Substitutions in a minibinder against an HK97 gp10 family phage protein

The target is an HK97 gp10 family phage protein from an unclassified Mesorhizobium.

Target sequence: MTTSISISRLRKIVAEADAAYATSREAMEGVRDAKSTVRAIEARINPKTGVDGVYETKNWDHVPRADWPPGYREAREALAEAEAAVSRQSEITQHAGRMKTRALEFARLHRIALPADLGGKF

Starting sequence of the 74-residue minibinder: SRLSPSEESALRLLKRMARVLERRGVSPSEQASYFRRWARALRAIGISPSTIRSFIRAAARDAGVDAEELLRGL

In silico complex, binder last:
Amino acid sequence: MTTSISISRLRKIVAEADAAYATSREAMEGVRDAKSTVRAIEARINPKTGVDGVYETKNWDHVPRADWPPGYREAREALAEAEAAVSRQSEITQHAGRMKTRALEFARLHRIALPADLGGKF
Amino acid sequence: SRLSPSEESALRLLKRMARVLERRGVSPSEQASYFRRWARALRAIGISPSTIRSFIRAAARDAGVDAEELLRGL
Repeated sequence: MTTSISISRLRKIVAEADAAYATSREAMEGVRDAKSTVRAIEARINPKTGVDGVYETKNWDHVPRADWPPGYREAREALAEAEAAVSRQSEITQHAGRMKTRALEFARLHRIALPADLGGKF
Repeated sequence: SRLSPSEESALRLLKRMARVLERRGVSPSEQASYFRRWARALRAIGISPSTIRSFIRAAARDAGVDAEELLRGL
């Protein structure tokens, strides 16, 4: 069995890849939503004319973090955490995807009958 | 919906991150510290504390986590 692939093993490989794809999608959408929070704070602090006019939103990386307005550090941390989630998941998802592709290609080349849920014609 | 665009985005953020943290195996206690930080960010954009608590309850329910654990310190 370890030198061939059963339908049960193939299902597990496909399910793991599908779960990894889903986790990657959620992480990437989390980045989009975290960016929205950062942008909302930047808009309140510097609404075109700036609330106090001292800082441009694009210049916040040059301001000491101790001088950042309330909530901004936390919004930037949320974004960094979301980006880290994408990065951490990326290797897992790429590996699971390669395993799925290899397993399905092996089945096709060896004419293993696949059930419909794995793309077969049963 | 009656939620503003900022409120809709905040709710989605909290729901998505709750699911991600659960999949990573982060304990509810540890998750609560993340949610405390995120609540401070959401208050900075004008979302009321009661609305934020409501969003955290929705995120907990969606992720299958005890809401009171996530609300600790809020």

Every structure here is predicted, and every binding outcome is computed from those structures rather than measured.

1. What's the binding verdict on changing the binder's arginine 37 to tyrosine? Unfavorable: predicted binding is weaker. Arg37, on the binder's second helix, forms salt bridges with the target's Glu77 and Glu81, and with tyrosine there the binder cannot be placed reliably on the target. Tyrosine has no positive charge to offer those glutamates, which is the likely cost. The starting design remains the incumbent, the best design so far and the one on which the next step builds.

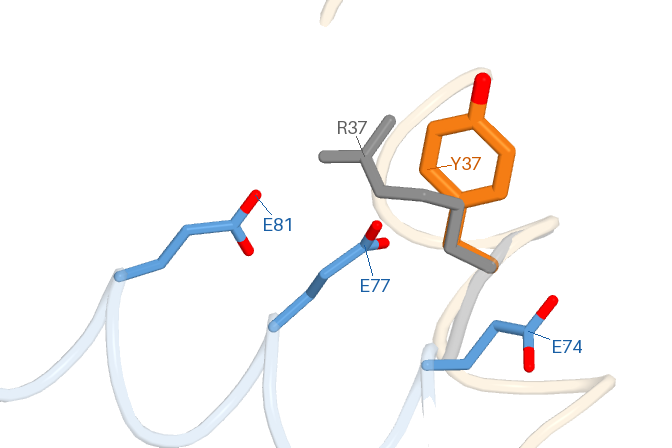
Arginine 37 to tyrosine, laid onto the starting pose, with the old side chain in gray, the new one in orange and the target's Glu74, Glu77 and Glu81 in blue. Here and below, any dashes link polar atoms that lie close in one sampled model; the text counts only contacts that most of the models share.

2. Is tyrosine 34 to phenylalanine likely to strengthen binding? No, it is predicted to be about neutral. The substitution removes a hydroxyl from the second helix, and either ring rests against the target's Glu81. Other contacts are traded: the binder's Trp38, for instance, gains contact with the target's Ala34 and Thr37 but loses its hydrogen bond to Glu81. The hydroxyl seems dispensable in this pose, but removing it brings no advantage, so Tyr34 stays.

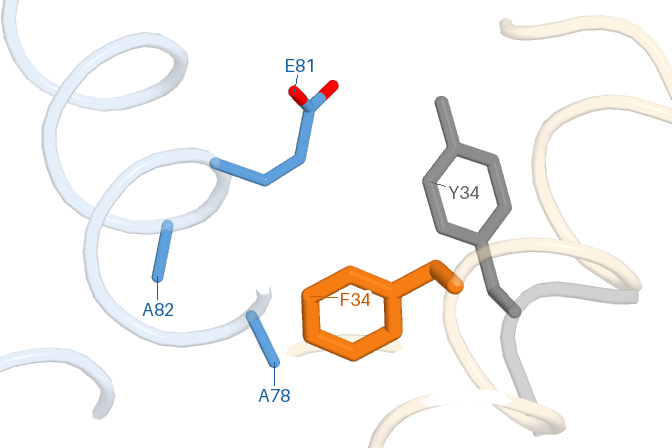
Tyrosine 34 to phenylalanine, with the target's Ala78, Glu81 and Ala82.

3. What happens to affinity for the target when methionine 17 to glutamine is introduced into the binder? Predicted affinity rises sharply. Met17, on the first helix, lies against the target's Ala82, whereas Gln17 meets Ala78 and hydrogen bonds to Glu81. The whole pose shifts: the binder's Ser9 and Arg12 settle against the target's Asp33, its Leu13 moves from Asp33 to Thr37, and its Arg16 lets go of Glu29. A neutral amide plausibly suits this acidic neighborhood better than a hydrophobic methionine, though the gain may owe as much to the new pose as to any one bond. This variant becomes the incumbent, and Gln17 is carried forward.

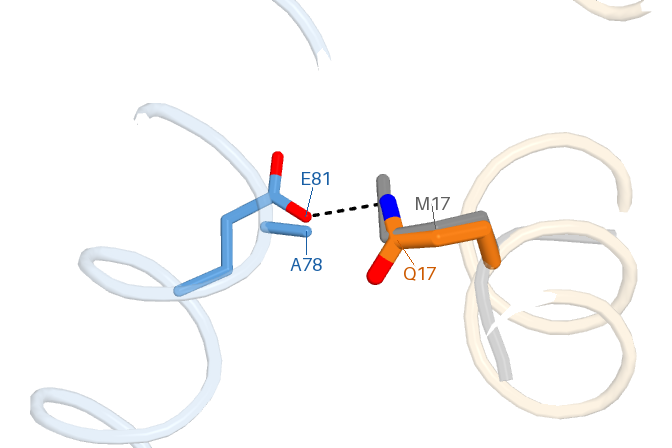
Methionine 17 to glutamine, with the old binder laid onto the new pose beside the target's Ala78 and Glu81.

4. What's the verdict on leucine 13 to phenylalanine? Strongly unfavorable: modelled binding is much weaker. In the incumbent, Leu13 on the first helix nestles against the target's Ala34 and Thr37, while the phenylalanine variant has no dependable bound arrangement. Both side chains are hydrophobic, so the trouble is probably shape, with a broad, rigid ring fitting poorly where the helices come close. Leu13 is kept.

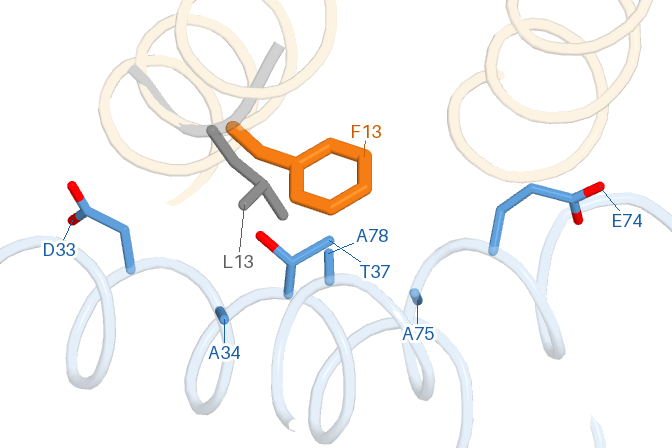
Leucine 13 to phenylalanine, laid onto the incumbent's pose among target residues including Ala34, Thr37 and Ala78.

5. Is isoleucine 45 to tryptophan likely to strengthen binding? No, it is predicted to weaken it greatly. Ile45, on the second helix, sits against the target's Ala40, Ile41 and Arg44. Tryptophan retains Ile41 and Arg44 and adds a backbone hydrogen bond to the latter, but leaves Ala40. Nearby, the binder's Arg40 parts from the target's Pro70, and its Ala41 from the target's Ile41. The bulky ring may be propping this end of the interface open, and the incumbent stands.

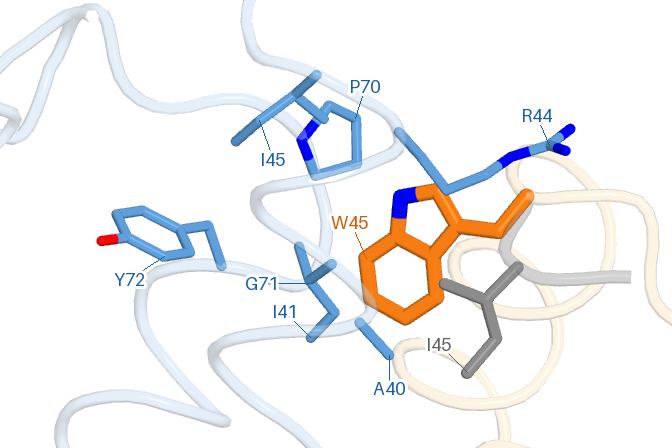
Isoleucine 45 to tryptophan, with target residues including Ala40, Ile41, Arg44 and Pro70.

6. What happens to affinity when the binder's arginine 16 is changed to phenylalanine? Computed affinity falls steeply. Arg16, on the first helix, leans on the target's Ala82, and phenylalanine keeps that contact while also reaching Glu26, Ala27 and Gly30. Elsewhere, the binder's Trp38 picks up the target's Ala78 as Gln17 loses it, and the binder's Arg40 pairs with the target's Glu74 as Tyr34 and Arg37 release it. The richer local packing appears to come at the expense of a better arrangement across the interface. Arg16 stays.

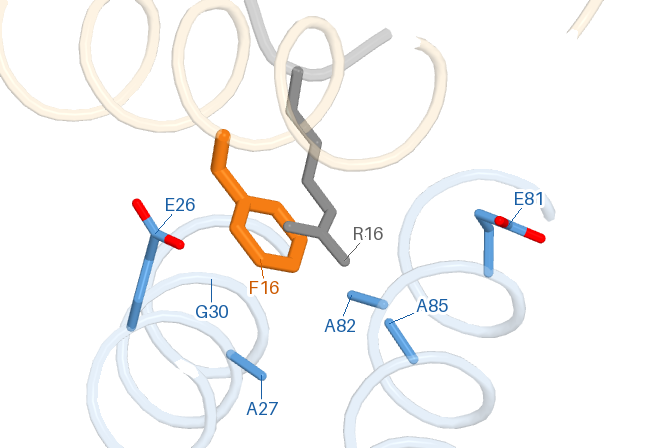
Arginine 16 to phenylalanine, with target residues including Glu26, Ala27, Gly30 and Ala82.

7. What's the binding verdict on tyrosine 34 to arginine? Unfavorable: binding is predicted to be far weaker. The incumbent's Tyr34 lies against the target's Glu74, whereas arginine forms a salt bridge with Glu81 and the binder moves. On the first helix, Ser9 loses its hydrogen bond to the target's Asp33, and Leu13 leaves the target's Ala34 and Thr37. The new charge pair apparently cannot repay those losses. Since phenylalanine is tolerated in the starting design, an uncharged ring seems to suit this position, and Tyr34 is retained.

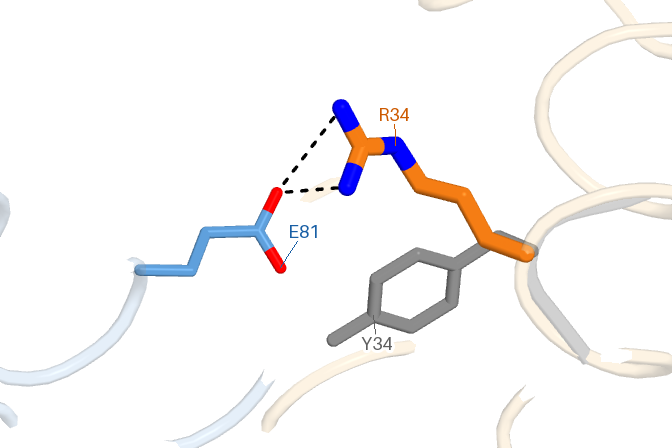
Tyrosine 34 to arginine, with the old binder laid onto the new pose beside the target's Glu81.

8. Is arginine 12 to lysine likely to strengthen binding? No, the prediction is for much weaker binding. Arg12, on the first helix, lies along the target's Asp33 and forms a salt bridge with it. Lysine preserves the charge, yet the binder's placement becomes uncertain. This suggests that the aspartate is better served by arginine's longer reach and flat guanidinium group, which can engage both oxygens of a carboxylate. The incumbent keeps Arg12.

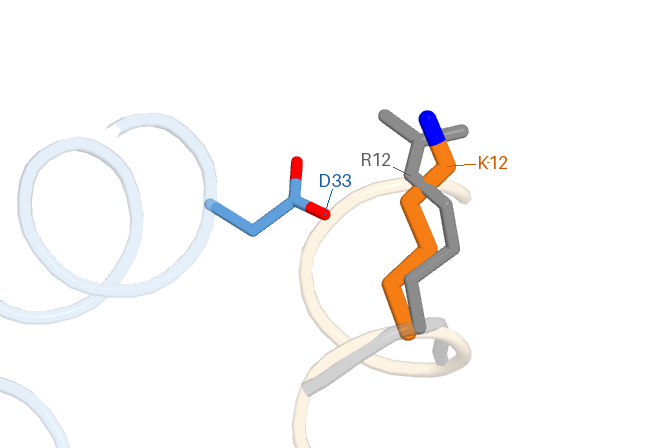
Arginine 12 to lysine, laid onto the incumbent's pose beside the target's Asp33.

9. What happens to affinity when isoleucine 45 to arginine is introduced? Predicted affinity drops a long way. Isoleucine's fit against the target's Ala40, Ile41 and Arg44 gives way to a complex with no trustworthy geometry. Arginine would bring a charge onto a largely nonpolar patch, next to a target arginine of the same sign, and either feature could account for the loss. Ile45 remains.

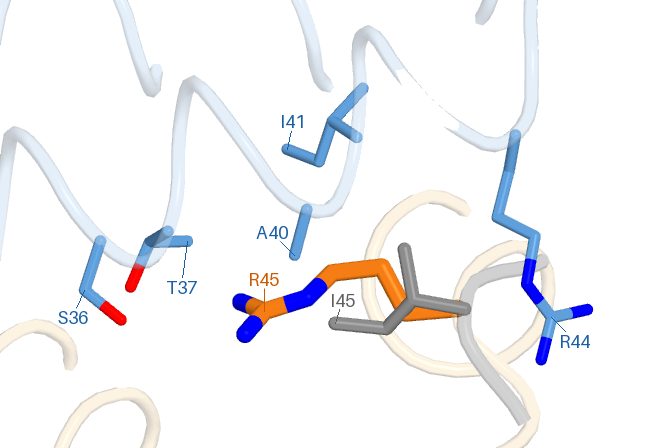
Isoleucine 45 to arginine, laid onto the incumbent's pose with the target's Ser36, Thr37, Ala40, Ile41 and Arg44.

10. What's the verdict on serine 9 to glutamate? Very unfavorable: expected binding is far weaker. Ser9, on the first helix, tucks against the target's Asp33 and hydrogen bonds to it, but the glutamate variant finds no convincing position on the target. Replacing a small hydrogen bond donor with a longer, negatively charged side chain probably turns an attraction into a repulsion. The substitution is dropped.

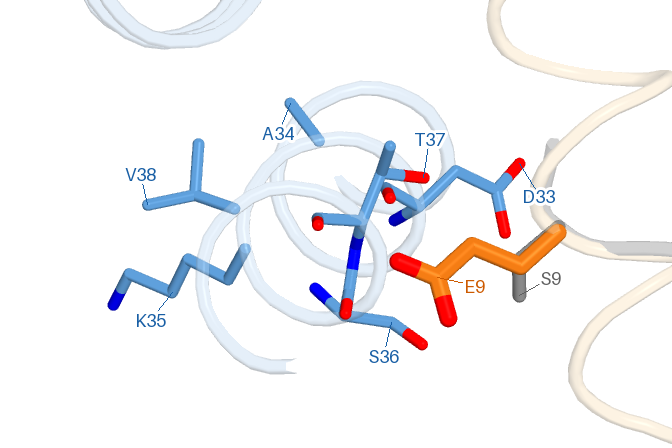
Serine 9 to glutamate, laid onto the incumbent's pose along the target's Asp33 through Val38.

11. Is alanine 44 to serine likely to strengthen binding? No, the modelled effect is roughly neutral. The binder's Ala44, on the second helix, makes a backbone hydrogen bond to the target's Arg44, while serine only grazes that residue. Neither that bond nor the added hydroxyl seems decisive, and both small side chains are tolerated. With nothing clearly gained, the incumbent keeps Ala44.

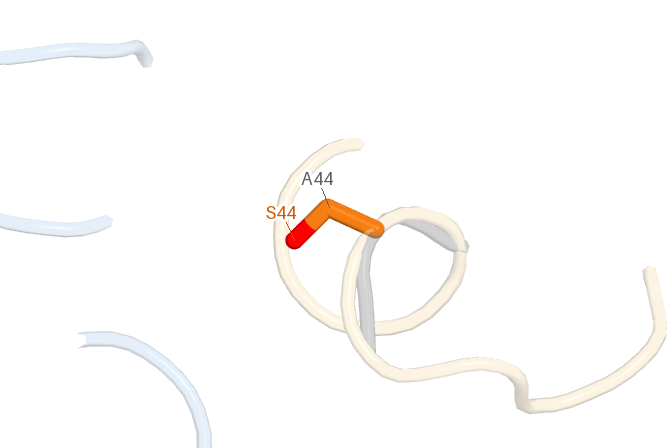
Alanine 44 to serine, with no target residue near enough to be drawn.

12. What happens to affinity when the binder's isoleucine 45 becomes aspartate? Computed affinity falls sharply. A negative charge might seem a natural partner for the target's Arg44, but isoleucine also covers the target's Ala40 and Ile41, and with aspartate no reliable docking emerges. A short carboxylate is costly to strip of water and offers little nonpolar surface. Taken with tryptophan and arginine, this points to a need for a hydrophobic side chain of moderate size. Ile45 stays.

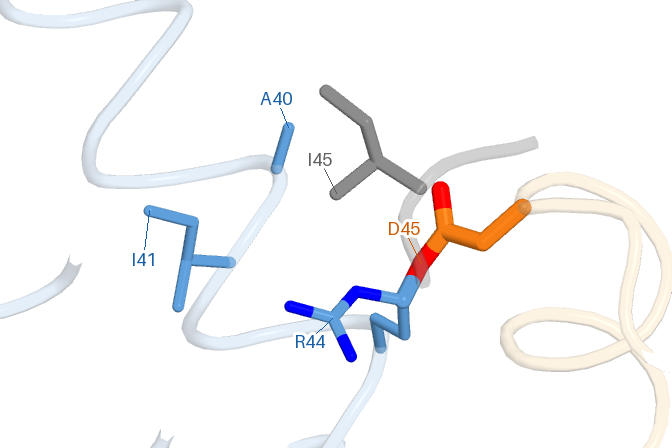
Isoleucine 45 to aspartate, with the target's Ala40, Ile41 and Arg44.

13. What's the binding verdict on alanine 58 to glutamate? Unfavorable: predicted binding is much weaker. Position 58 is on the binder's third helix, and neither residue makes lasting contact with the target. Even so, the binder's Arg16 loses touch with the target's Ala82, and its Gln17 loses the hydrogen bond to Glu81. Direct contacts do not explain this; an effect on the binder's own helix packing, or extra negative charge near an acidic target surface, is possible. Ala58 is kept.

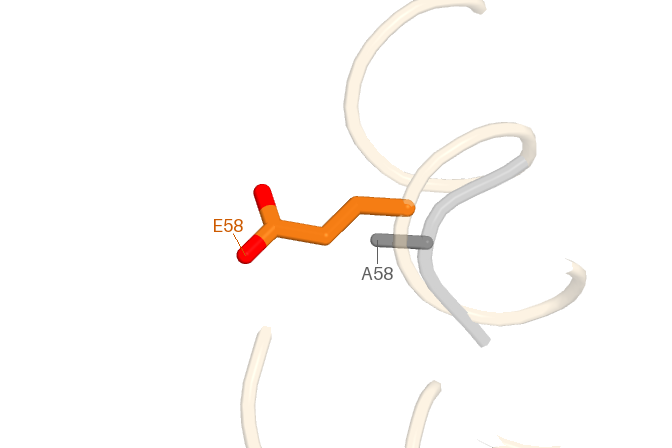
Alanine 58 to glutamate, with no target residue close enough to appear.

14. Is arginine 16 to glutamine likely to strengthen binding? No, it is expected to weaken it severely. The incumbent's Arg16 rests on the target's Ala82 without a salt bridge, so its contacts hardly explain why the glutamine variant lacks a well-defined pose. Glutamine and phenylalanine both remove a positive charge, however, which hints that longer-range attraction to the target's acidic residues matters here. The incumbent is unchanged.

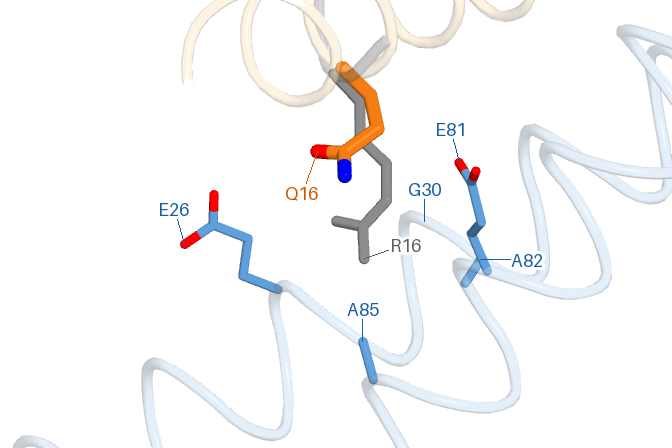
Arginine 16 to glutamine, laid onto the incumbent's pose with the target's Glu26, Gly30, Glu81, Ala82 and Ala85.

15. What happens to affinity when serine 9 to lysine is introduced? Modelled affinity falls by a wide margin. Lysine could in principle replace serine's hydrogen bond to the target's Asp33 with a salt bridge, but the prediction leaves the binder's position in doubt. Long side chains of both charges fare badly here, so serine's small size probably matters at this close approach. Ser9 stays.

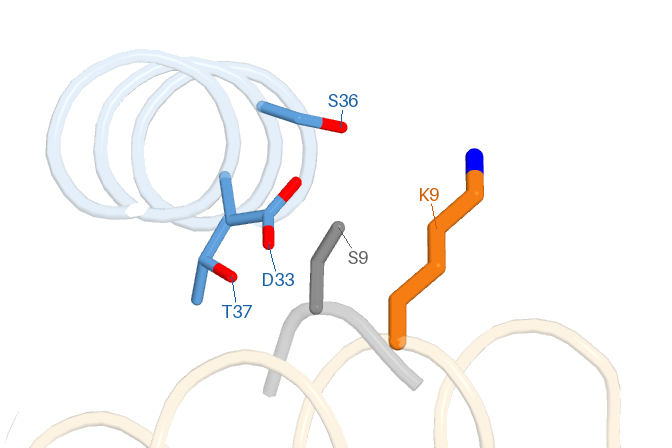
Serine 9 to lysine, with the target's Asp33, Ser36 and Thr37.

16. What's the verdict on glutamine 17 to lysine? Strongly unfavorable: computed binding is far weaker. Gln17 touches the target's Ala78 and hydrogen bonds to Glu81, whereas lysine yields no credible bound pose despite the glutamates nearby. Its charge may be hard to accommodate between closely packed helices. Glutamine, polar but neutral, outranks both methionine and lysine, and it is retained.

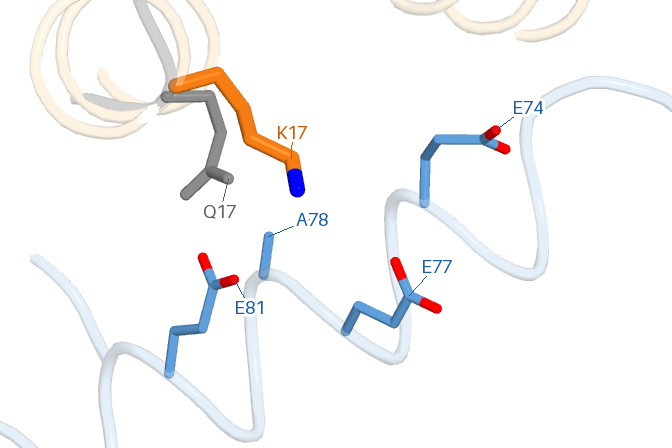
Glutamine 17 to lysine, laid onto the incumbent's pose with the target's Glu74, Glu77, Ala78 and Glu81.

17. Is arginine 12 to histidine likely to strengthen binding? No, a large loss of binding is predicted. Where Arg12 holds the target's Asp33 in a salt bridge, the histidine variant cannot be positioned with any assurance. Histidine is shorter and mostly uncharged at neutral pH. Together with the lysine result, this suggests that the position needs both arginine's charge and its geometry, and Arg12 remains.

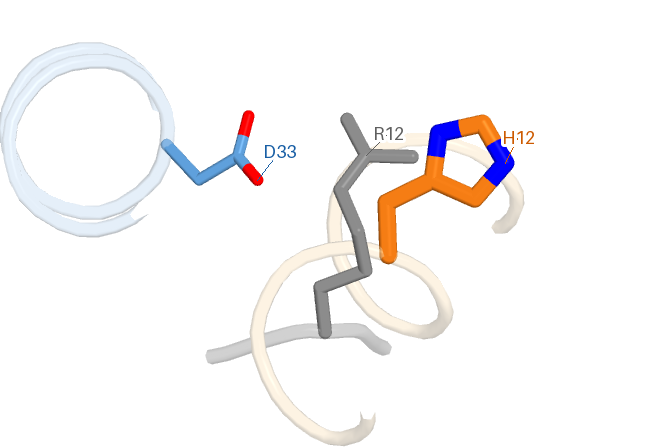
Arginine 12 to histidine, beside the target's Asp33.

18. What happens to affinity when the binder's tryptophan 38 is changed to phenylalanine? Predicted affinity rises. Trp38, on the second helix, contacts the target's Thr37, Glu74 and Ala75, and phenylalanine keeps Glu74 and Ala75 while giving up Thr37. The binder's Gln17 also loses its hydrogen bond to the target's Glu81. These contact changes do not explain the gain, though a smaller ring may sit more comfortably between the helices. Phe38 is carried forward into the new incumbent.

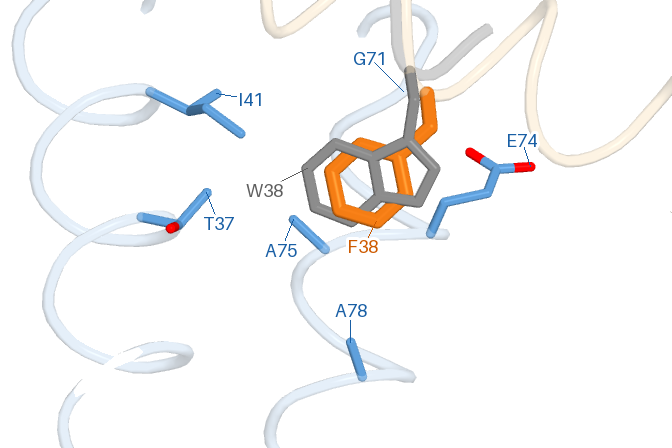
Tryptophan 38 to phenylalanine, with target residues including Thr37, Glu74 and Ala75.

The best design of the series combines methionine 17 to glutamine with tryptophan 38 to phenylalanine. It ranks far above the start in predicted binding, and its interface is modelled with confidence.

Final sequence: SRLSPSEESALRLLKRQARVLERRGVSPSEQASYFRRFARALRAIGISPSTIRSFIRAAARDAGVDAEELLRGL

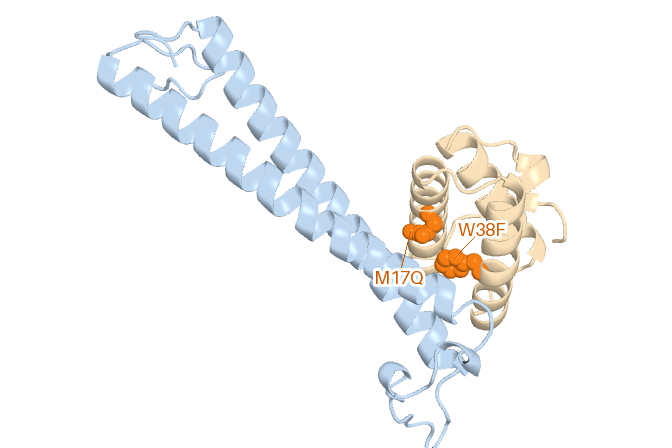
The whole final complex, with the target in pale blue, the binder in pale orange and the substituted side chains, Gln17 and Phe38, as orange spheres.

What does this target want from a binder? The predictions favor two helices that match its acidic residues and fit closely over the small nonpolar ones between them. On the binder's first helix, that means a small serine at 9 and an arginine at 12 for the target's Asp33, a leucine at 13 against its Ala34, Thr37 and Ala78, and an arginine at 16 over its Ala82. Position 17 does best with neutral, polar glutamine beside the target's Ala78, even though the hydrogen bond to Glu81 is absent from the final model. That glutamate is met by the binder's Val20 and Arg24, which no step varies.

On the second helix, the predictions favor an aromatic ring at 34, arginine at 37 and phenylalanine over tryptophan at 38, all gathered around the target's Glu74 in the final pose. Position 44 accepts alanine or serine, while 45 does best with isoleucine on the target's Ala40, Ile41 and Arg44.

The same predictions argue against bulky rings at binder positions 13 and 45, charged side chains at 9, 17, 34 and 45, glutamate at 58, and giving up the arginines at 12, 16 and 37. Although the site is acidic, every step that puts a positive charge at a new position lowers predicted affinity, so charge seems useful only where the side chain also fits.